# A helical minibinder on a Triparma SET domain protein

The surface covered by the binder, on a SET domain-containing protein from Triparma, consisted of short stretches of strand and the loops beside them. It offered a run of mostly nonpolar residues, exposed backbone groups and a few charged side chains.

Target sequence: MLHGEPTTDSSPTTSSSPTPAVASVPTFCSIAFISDEKGRGVVATSVIPVHTVIGDYSGEQITEAVKDRRYLKSREAEREAHDLKWLASRLERGQGVSGDYLFGVSGVDAFIDAEDEHFSNWTRFLNHSDDPNVNVKSLPVGMSGSPRVWFVASRDISPGEEICFSYGDDYWRDEDEFEPV

Starting binder, 69 residues: MLLSFLLIYLLSKFPHMDEYERDAILYDFRQQLKDEDDDDDDDDDEEIDEEFMEFAKEFREIFEEKFGQ

Structure prediction before any mutation:
Amino acid sequence: MLHGEPTTDSSPTTSSSPTPAVASVPTFCSIAFISDEKGRGVVATSVIPVHTVIGDYSGEQITEAVKDRRYLKSREAEREAHDLKWLASRLERGQGVSGDYLFGVSGVDAFIDAEDEHFSNWTRFLNHSDDPNVNVKSLPVGMSGSPRVWFVASRDISPGEEICFSYGDDYWRDEDEFEPV
Amino acid sequence: MLLSFLLIYLLSKFPHMDEYERDAILYDFRQQLKDEDDDDDDDDDEEIDEEFMEFAKEFREIFEEKFGQ
Repeated sequence: MLHGEPTTDSSPTTSSSPTPAVASVPTFCSIAFISDEKGRGVVATSVIPVHTVIGDYSGEQITEAVKDRRYLKSREAEREAHDLKWLASRLERGQGVSGDYLFGVSGVDAFIDAEDEHFSNWTRFLNHSDDPNVNVKSLPVGMSGSPRVWFVASRDISPGEEICFSYGDDYWRDEDEFEPV
Repeated sequence: MLLSFLLIYLLSKFPHMDEYERDAILYDFRQQLKDEDDDDDDDDDEEIDEEFMEFAKEFREIFEEKFGQ
């Protein structure tokens, strides 16, 4: 029927995304409330062996210019009609405009923006830790022809542990690569 | 051309790689390029990424020809 007339049976209150982030949670973990300070996070529900690839960081792929028009106050005057449509859509879906979910991909003009829960996956709920248990890896171009960011367990993760990464350890280095524990 | 033979050989050794295993080859190549130049200044990063982008394009094209993805 008409778009403005919501159905009451199977439709969620948000209707713009086919795969909302909470629906993409794999079976080895769950989204849980961690604390008032952290909010939601991801907790392992089964053993995740070291070197397991647990998932991709998924979101809107945008350029630095788009990122700046979206999130830098000094660049708001540069917004074009399509940026304003994006903003209206984001706000209508109750999503933030903080810039706290950006991952800049080294080697290409691309950011993965997972701020919108309707255009991202469960990995957006991963929190930072100074003692992480996953590493973040990235490619400016993968086999798909697009940038790629993914998470790999850096040690065995036990059920009940929160899955965390560190923003500062974004890329492969000799001392970070396959170091024995 | 010599690079193309190496890529065809590697792909023939691993016919059922999943997507992460294929991207791990690309990742390892890029990290090796960085390791070979890591004692230099920051200006070399653009050359590393240009070389990587050409390798990745060739790797993807050969894979598409061989396996039709």

Nothing was measured in the laboratory: all structures were computed, and each outcome reflects how the modelled interface was rated.

The target's Leu139, Pro140, Val141, Gly142 and Met143 ran from a strand into a loop, with Lys137, Arg148 and Trp150 on the strands alongside. The binder met this surface with its second and third helices. Each trial was made on, and compared with, the best design so far, called the template.

## Helices 2 and 3 along the target loop

In the first trial, Gln32Ile was predicted to impair binding severely. Gln32, in the binder's helix 2, had made no steady contact with the target, yet the variant could not be placed with confidence. The contacts did not explain the loss.

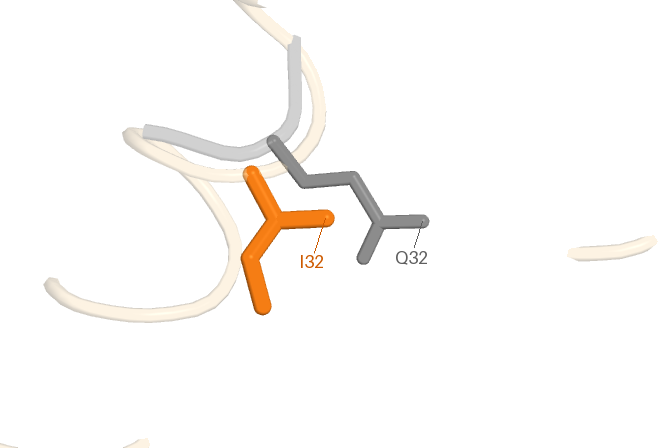
Gln32Ile, overlaid on the template's pose, with no target residue near enough to draw; close-ups show old side chains in gray, new ones in orange and target residues in blue. The close-ups each come from a single predicted structure, whose polar contacts are dashed; only those that persist from model to model count as bonds in the text.

Phe52Val was expected to be a much weaker binder. From helix 3, the phenyl ring had rested on the target's Leu139, Pro140 and Val141, and with valine no reliable pose emerged. Valine is also nonpolar, but was probably too short to cover this patch.

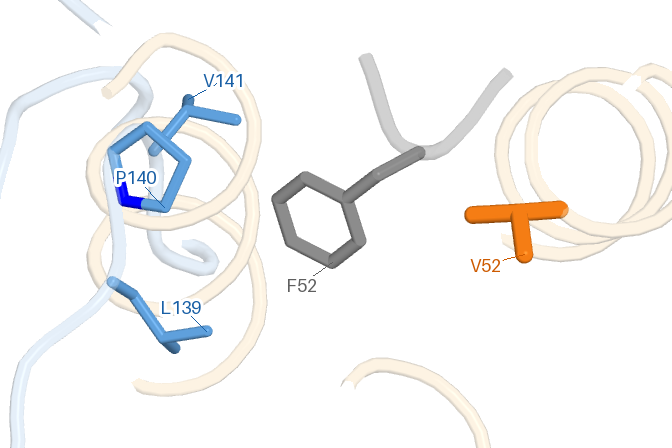
Phe52Val, overlaid on the template's pose, beside target Leu139, Pro140 and Val141.

Glu61Lys scored below the template. Neither side chain at this helix 3 position touched the target steadily. Elsewhere, the binder's Tyr20, Met53 and Arg60 lost their packing on the target's Asp56, Pro140 and Gly145, respectively, suggesting an indirect effect of the charge reversal.

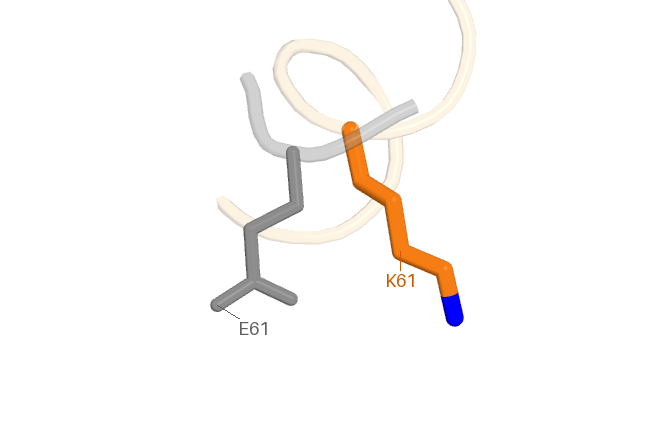
Glu61Lys, with no target residue close enough to show.

Asp23Asn+Arg30Tyr+Asp35Lys+Met53Asp was predicted to bind far more weakly, and its placement was uncertain. In helix 2, Asp23 had formed a salt bridge with target Arg148 and a hydrogen bond to the Met143 backbone, while Arg30 had bonded to the backbone of target Ser106. Asp35 had no steady partner. Asparagine cannot form a salt bridge, and aspartate is ill suited to replace Met53 against target Pro140 and Val141, but no single mutation could be blamed.

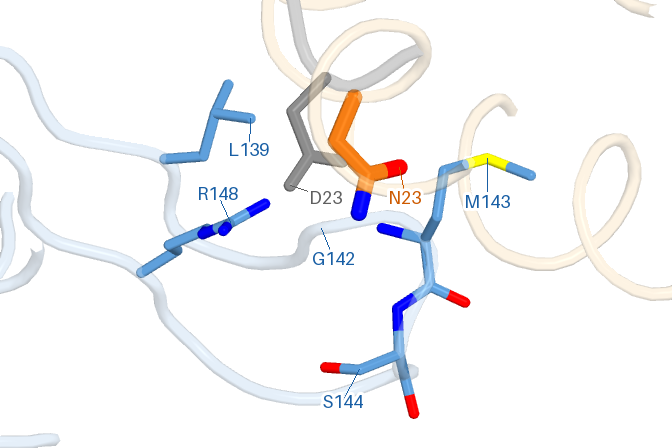
Asp23Asn, overlaid on the template's pose, with target Leu139, Gly142, Met143, Ser144 and Arg148.

## Helix 1 and the contacts around Arg148

Leu7Ala was predicted to improve binding, and it became part of the template. Neither leucine nor alanine at this helix 1 position made steady contact with the target. The smaller side chain may have changed how the binder's helices settled together, though the contacts offered no direct explanation.

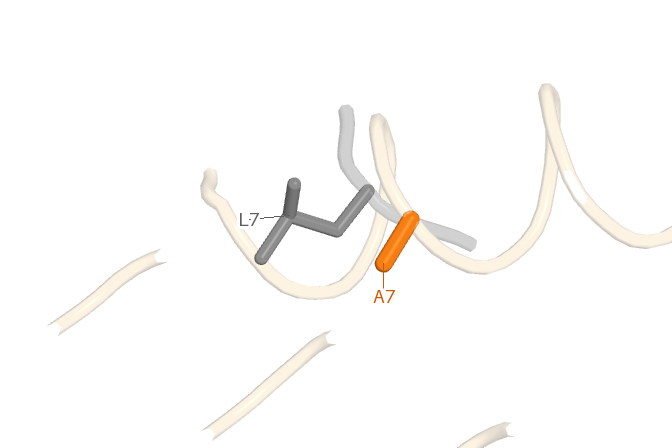
Leu7Ala, with no target residue within drawing range.

Tyr20Val+Asp23Ser+Arg30Asp+Phe52Tyr scored far below the new template. Tyr20, in helix 2, had packed on the target's Val53, Asp56, Arg148 and Trp150 and hydrogen-bonded to Asp56, which valine's side chain cannot do. The variant also removed the charge facing Arg148, shortened and reversed the charged side chain at Ser106, and added a hydroxyl near Pro140. No dependable pose remained, and these effects could not be separated.

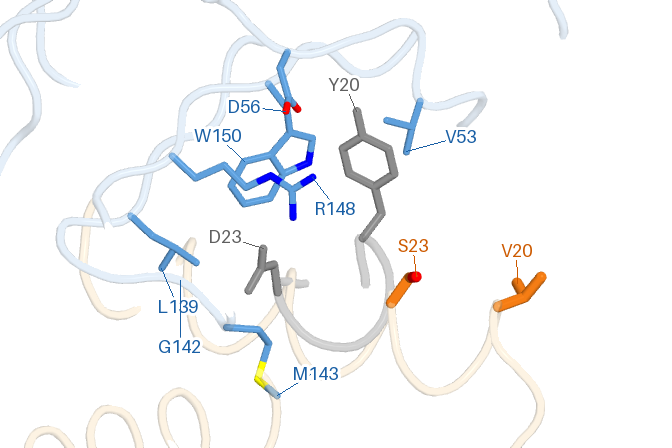
Tyr20Val and Asp23Ser, overlaid on the template's pose, with target residues including Val53, Asp56, Met143, Arg148 and Trp150.

Glu61Lys, now tried alongside Ala7, was expected to be a much weaker binder than the template. The lysine again had no steady target contact, but the binder shifted. Its Glu19 lost a salt bridge with target Arg148, Tyr20 left target Asp56, and Leu26 left Gly142.

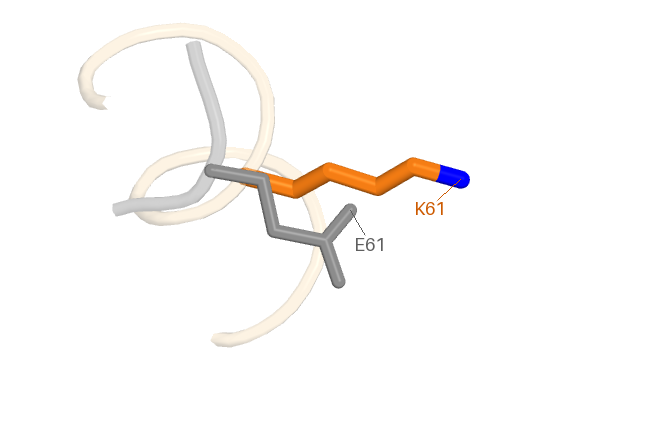
Glu61Lys in the Ala7 background, with no target residue near enough to appear.

Leu26Met was predicted to bind much more weakly. Leu26, in helix 2, had fitted against the target's Leu139, Gly142 and Met143, whereas the methionine variant had no trustworthy pose. Since both residues are hydrophobic and similar in size, leucine's branched, less flexible shape probably mattered.

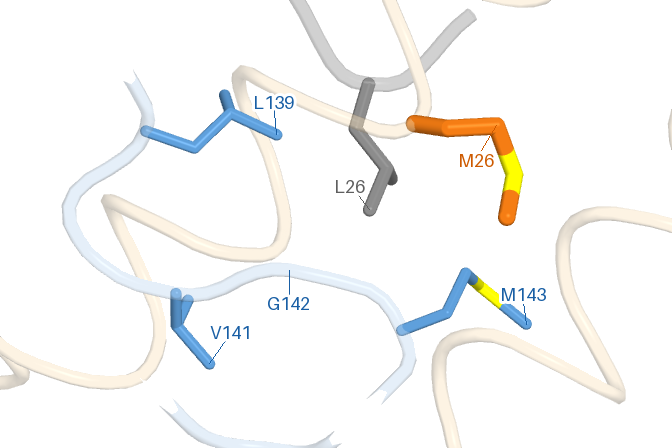
Leu26Met, overlaid on the template's pose, facing target Leu139, Val141, Gly142 and Met143.

Met1Ser+Tyr20Asn+Glu36Arg+Glu61Lys was predicted to bind far more tightly, and all four mutations passed into the template. Only position 20 touched the target steadily. Asparagine kept the packing on target Val53, gave up tyrosine's contacts with Asp56 and Trp150, and hydrogen-bonded to Arg148, whose guanidinium group is a good donor for an amide oxygen. The binder's Glu19 lost its salt bridge with Arg148, and Arg60 left target Gly145.

The new hydrogen bond may have helped, as may the binder's reduced negative charge, but no mutation was isolated as the cause. Glu61Lys had twice scored below its template when tried alone, so it was either offset here or behaved differently among these partners.

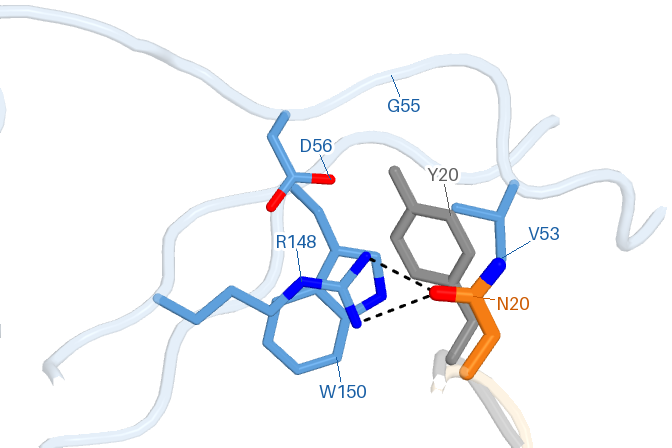
Tyr20Asn among target Val53, Gly55, Asp56, Arg148 and Trp150.

## The stretch from Leu139 to Met143

Phe59Val was predicted to impair binding greatly. The phenylalanine, in helix 3, had packed on target Met143, and valine kept no steady contact. The pose moved, with the binder's Leu26 leaving Gly142 and both Tyr27 and Phe52 leaving Leu139. The ring's contact with methionine apparently helped seat both helices.

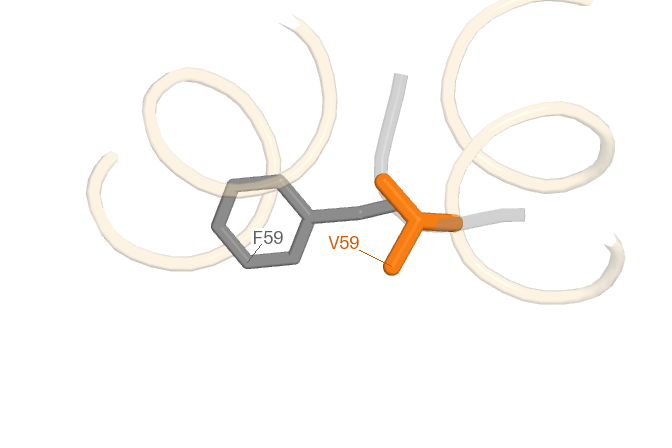
Phe59Val, with the old binder overlaid on the new pose and no target residue close enough to draw.

Ser4Glu scored well below the template, by a large margin. Serine in helix 1 had no steady target contact, and glutamate only grazed target Val141. Meanwhile the binder's Leu26, Tyr27 and Phe52 lost packing on Gly142, Leu139 and Val141, respectively. A longer, charged side chain beside this nonpolar loop may have disturbed the fit.

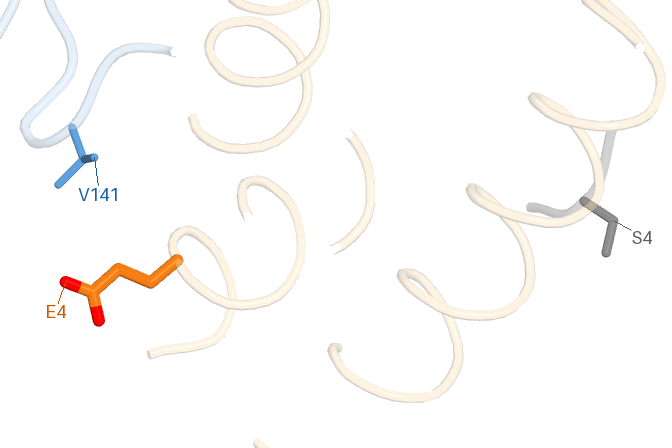
Ser4Glu near target Val141, with the old binder overlaid on the new pose.

## Helix 2 at Ser106 and the strands

Arg30Phe was expected to be a far weaker binder. Arginine had hydrogen-bonded to both the backbone and side chain of target Ser106 while lying against Pro140, and the variant could not be positioned reliably. A phenyl ring can pack on proline but cannot replace those bonds, which suggested that arginine's polar tip was important.

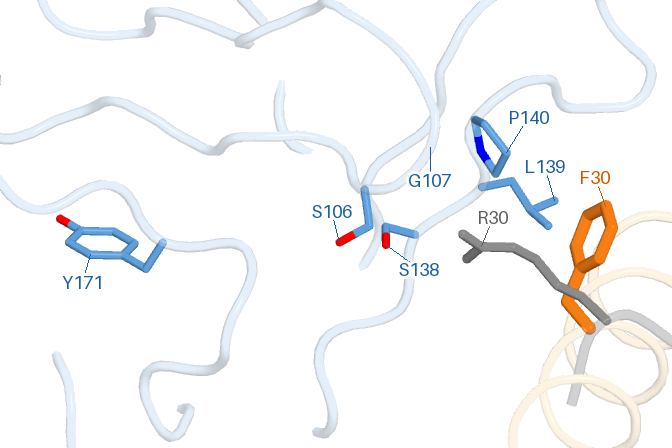
Arg30Phe with target Ser106, Gly107, Ser138, Leu139, Pro140 and Tyr171.

Tyr27His was predicted to bind much more weakly. Tyrosine had spanned the target's Lys137, Leu139 and Trp150. Histidine kept Lys137 and Trp150 but lost Leu139, and the binder's Phe52 parted from Val141. The smaller, more polar ring seemed a poorer cover for this patch of strand.

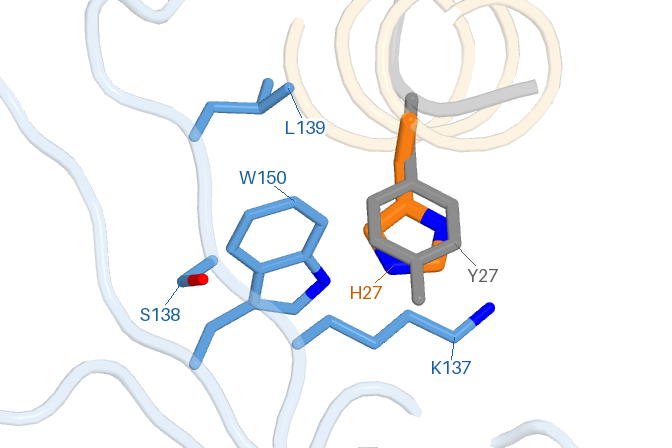
Tyr27His against target Lys137, Ser138, Leu139 and Trp150.

## The Val53 edge and the rim around Met143

Asn20Tyr+Asp43Glu+Met53Ile+Phe63Tyr scored far below the template. The restored tyrosine packed on target Val53 and Arg148 and bonded to Asp56, replacing asparagine's hydrogen bond to Arg148. In helix 3, Ile53 held target Val141 but lost methionine's contact with Pro140, Tyr63 still packed on Met143, and position 43 remained without steady contact. The binder's Glu19 moved from Met143 to Arg148. The result was consistent with a preference for Asn20 or Met53, without establishing either.

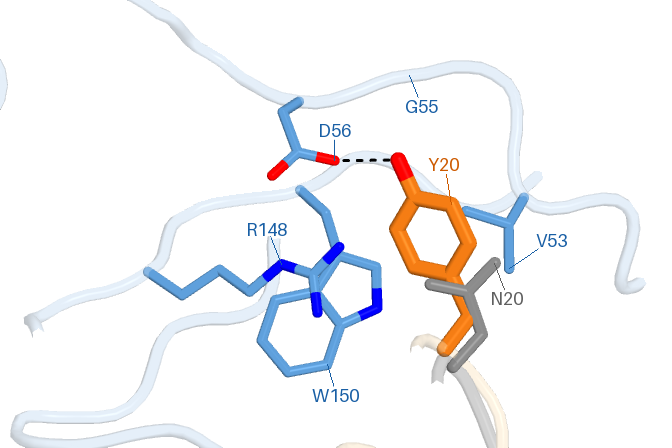
Asn20Tyr with target Val53, Gly55, Asp56, Arg148 and Trp150.

Arg60Asn was predicted to impair binding sharply. From helix 3, arginine had both packed on target Met143 and hydrogen-bonded to its backbone. Asparagine retained the packing but not the bond, probably because its shorter side chain could not reach the same backbone group.

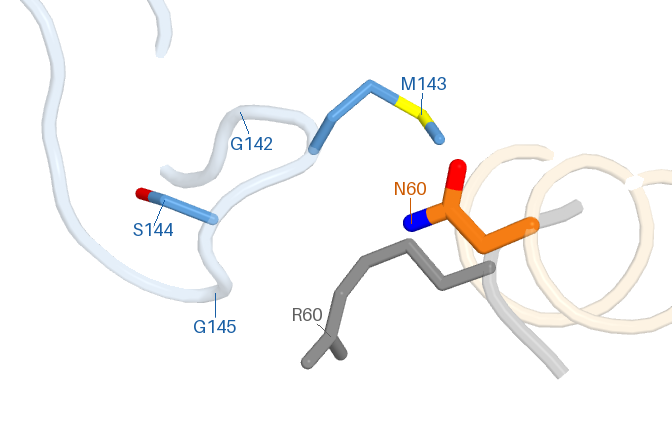
Arg60Asn beside target Gly142, Met143, Ser144 and Gly145.

## The complex and its recognition surface

The best design carried Met1Ser+Leu7Ala+Tyr20Asn+Glu36Arg+Glu61Lys. It was expected to be a much stronger binder than the starting design, and its interface was modelled with confidence.

Final binder: SLLSFLAIYLLSKFPHMDENERDAILYDFRQQLKDRDDDDDDDDDEEIDEEFMEFAKEFRKIFEEKFGQ

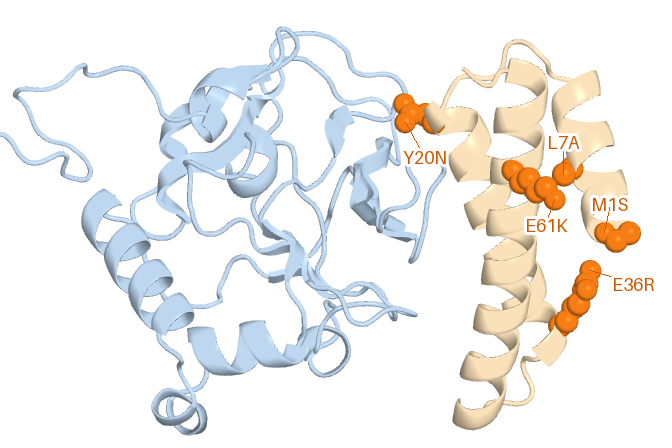
The whole final complex, with the target pale blue, the binder pale orange and side chains that differ from the start shown as orange spheres.

The predictions favored a binder that enclosed the target's Leu139 to Met143 stretch with well-fitted, largely nonpolar side chains. Single mutations supported a branched leucine at binder position 26 and large aromatic rings at Tyr27, Phe52 and Phe59. Met53 and Phe63 completed this cover, although neither was tested alone.

Around that packing, the predictions favored long hydrogen-bond donors, with Arg30 reaching target Ser106 and Arg60 reaching the Met143 backbone. The best design also paired Asp23 with target Arg148 and the Met143 backbone, and Asn20 with Arg148, though both positions were varied only in combinations.

The changes to avoid, by these predictions, were shrinking the aromatic rings, exchanging Leu26 for methionine, removing either arginine's hydrogen bonds, and placing glutamate at position 4 near target Val141. Positions without target contact also needed care: alanine was favored over leucine at 7, glutamine over isoleucine at 32, and lysine at 61 was carried forward only together with other mutations.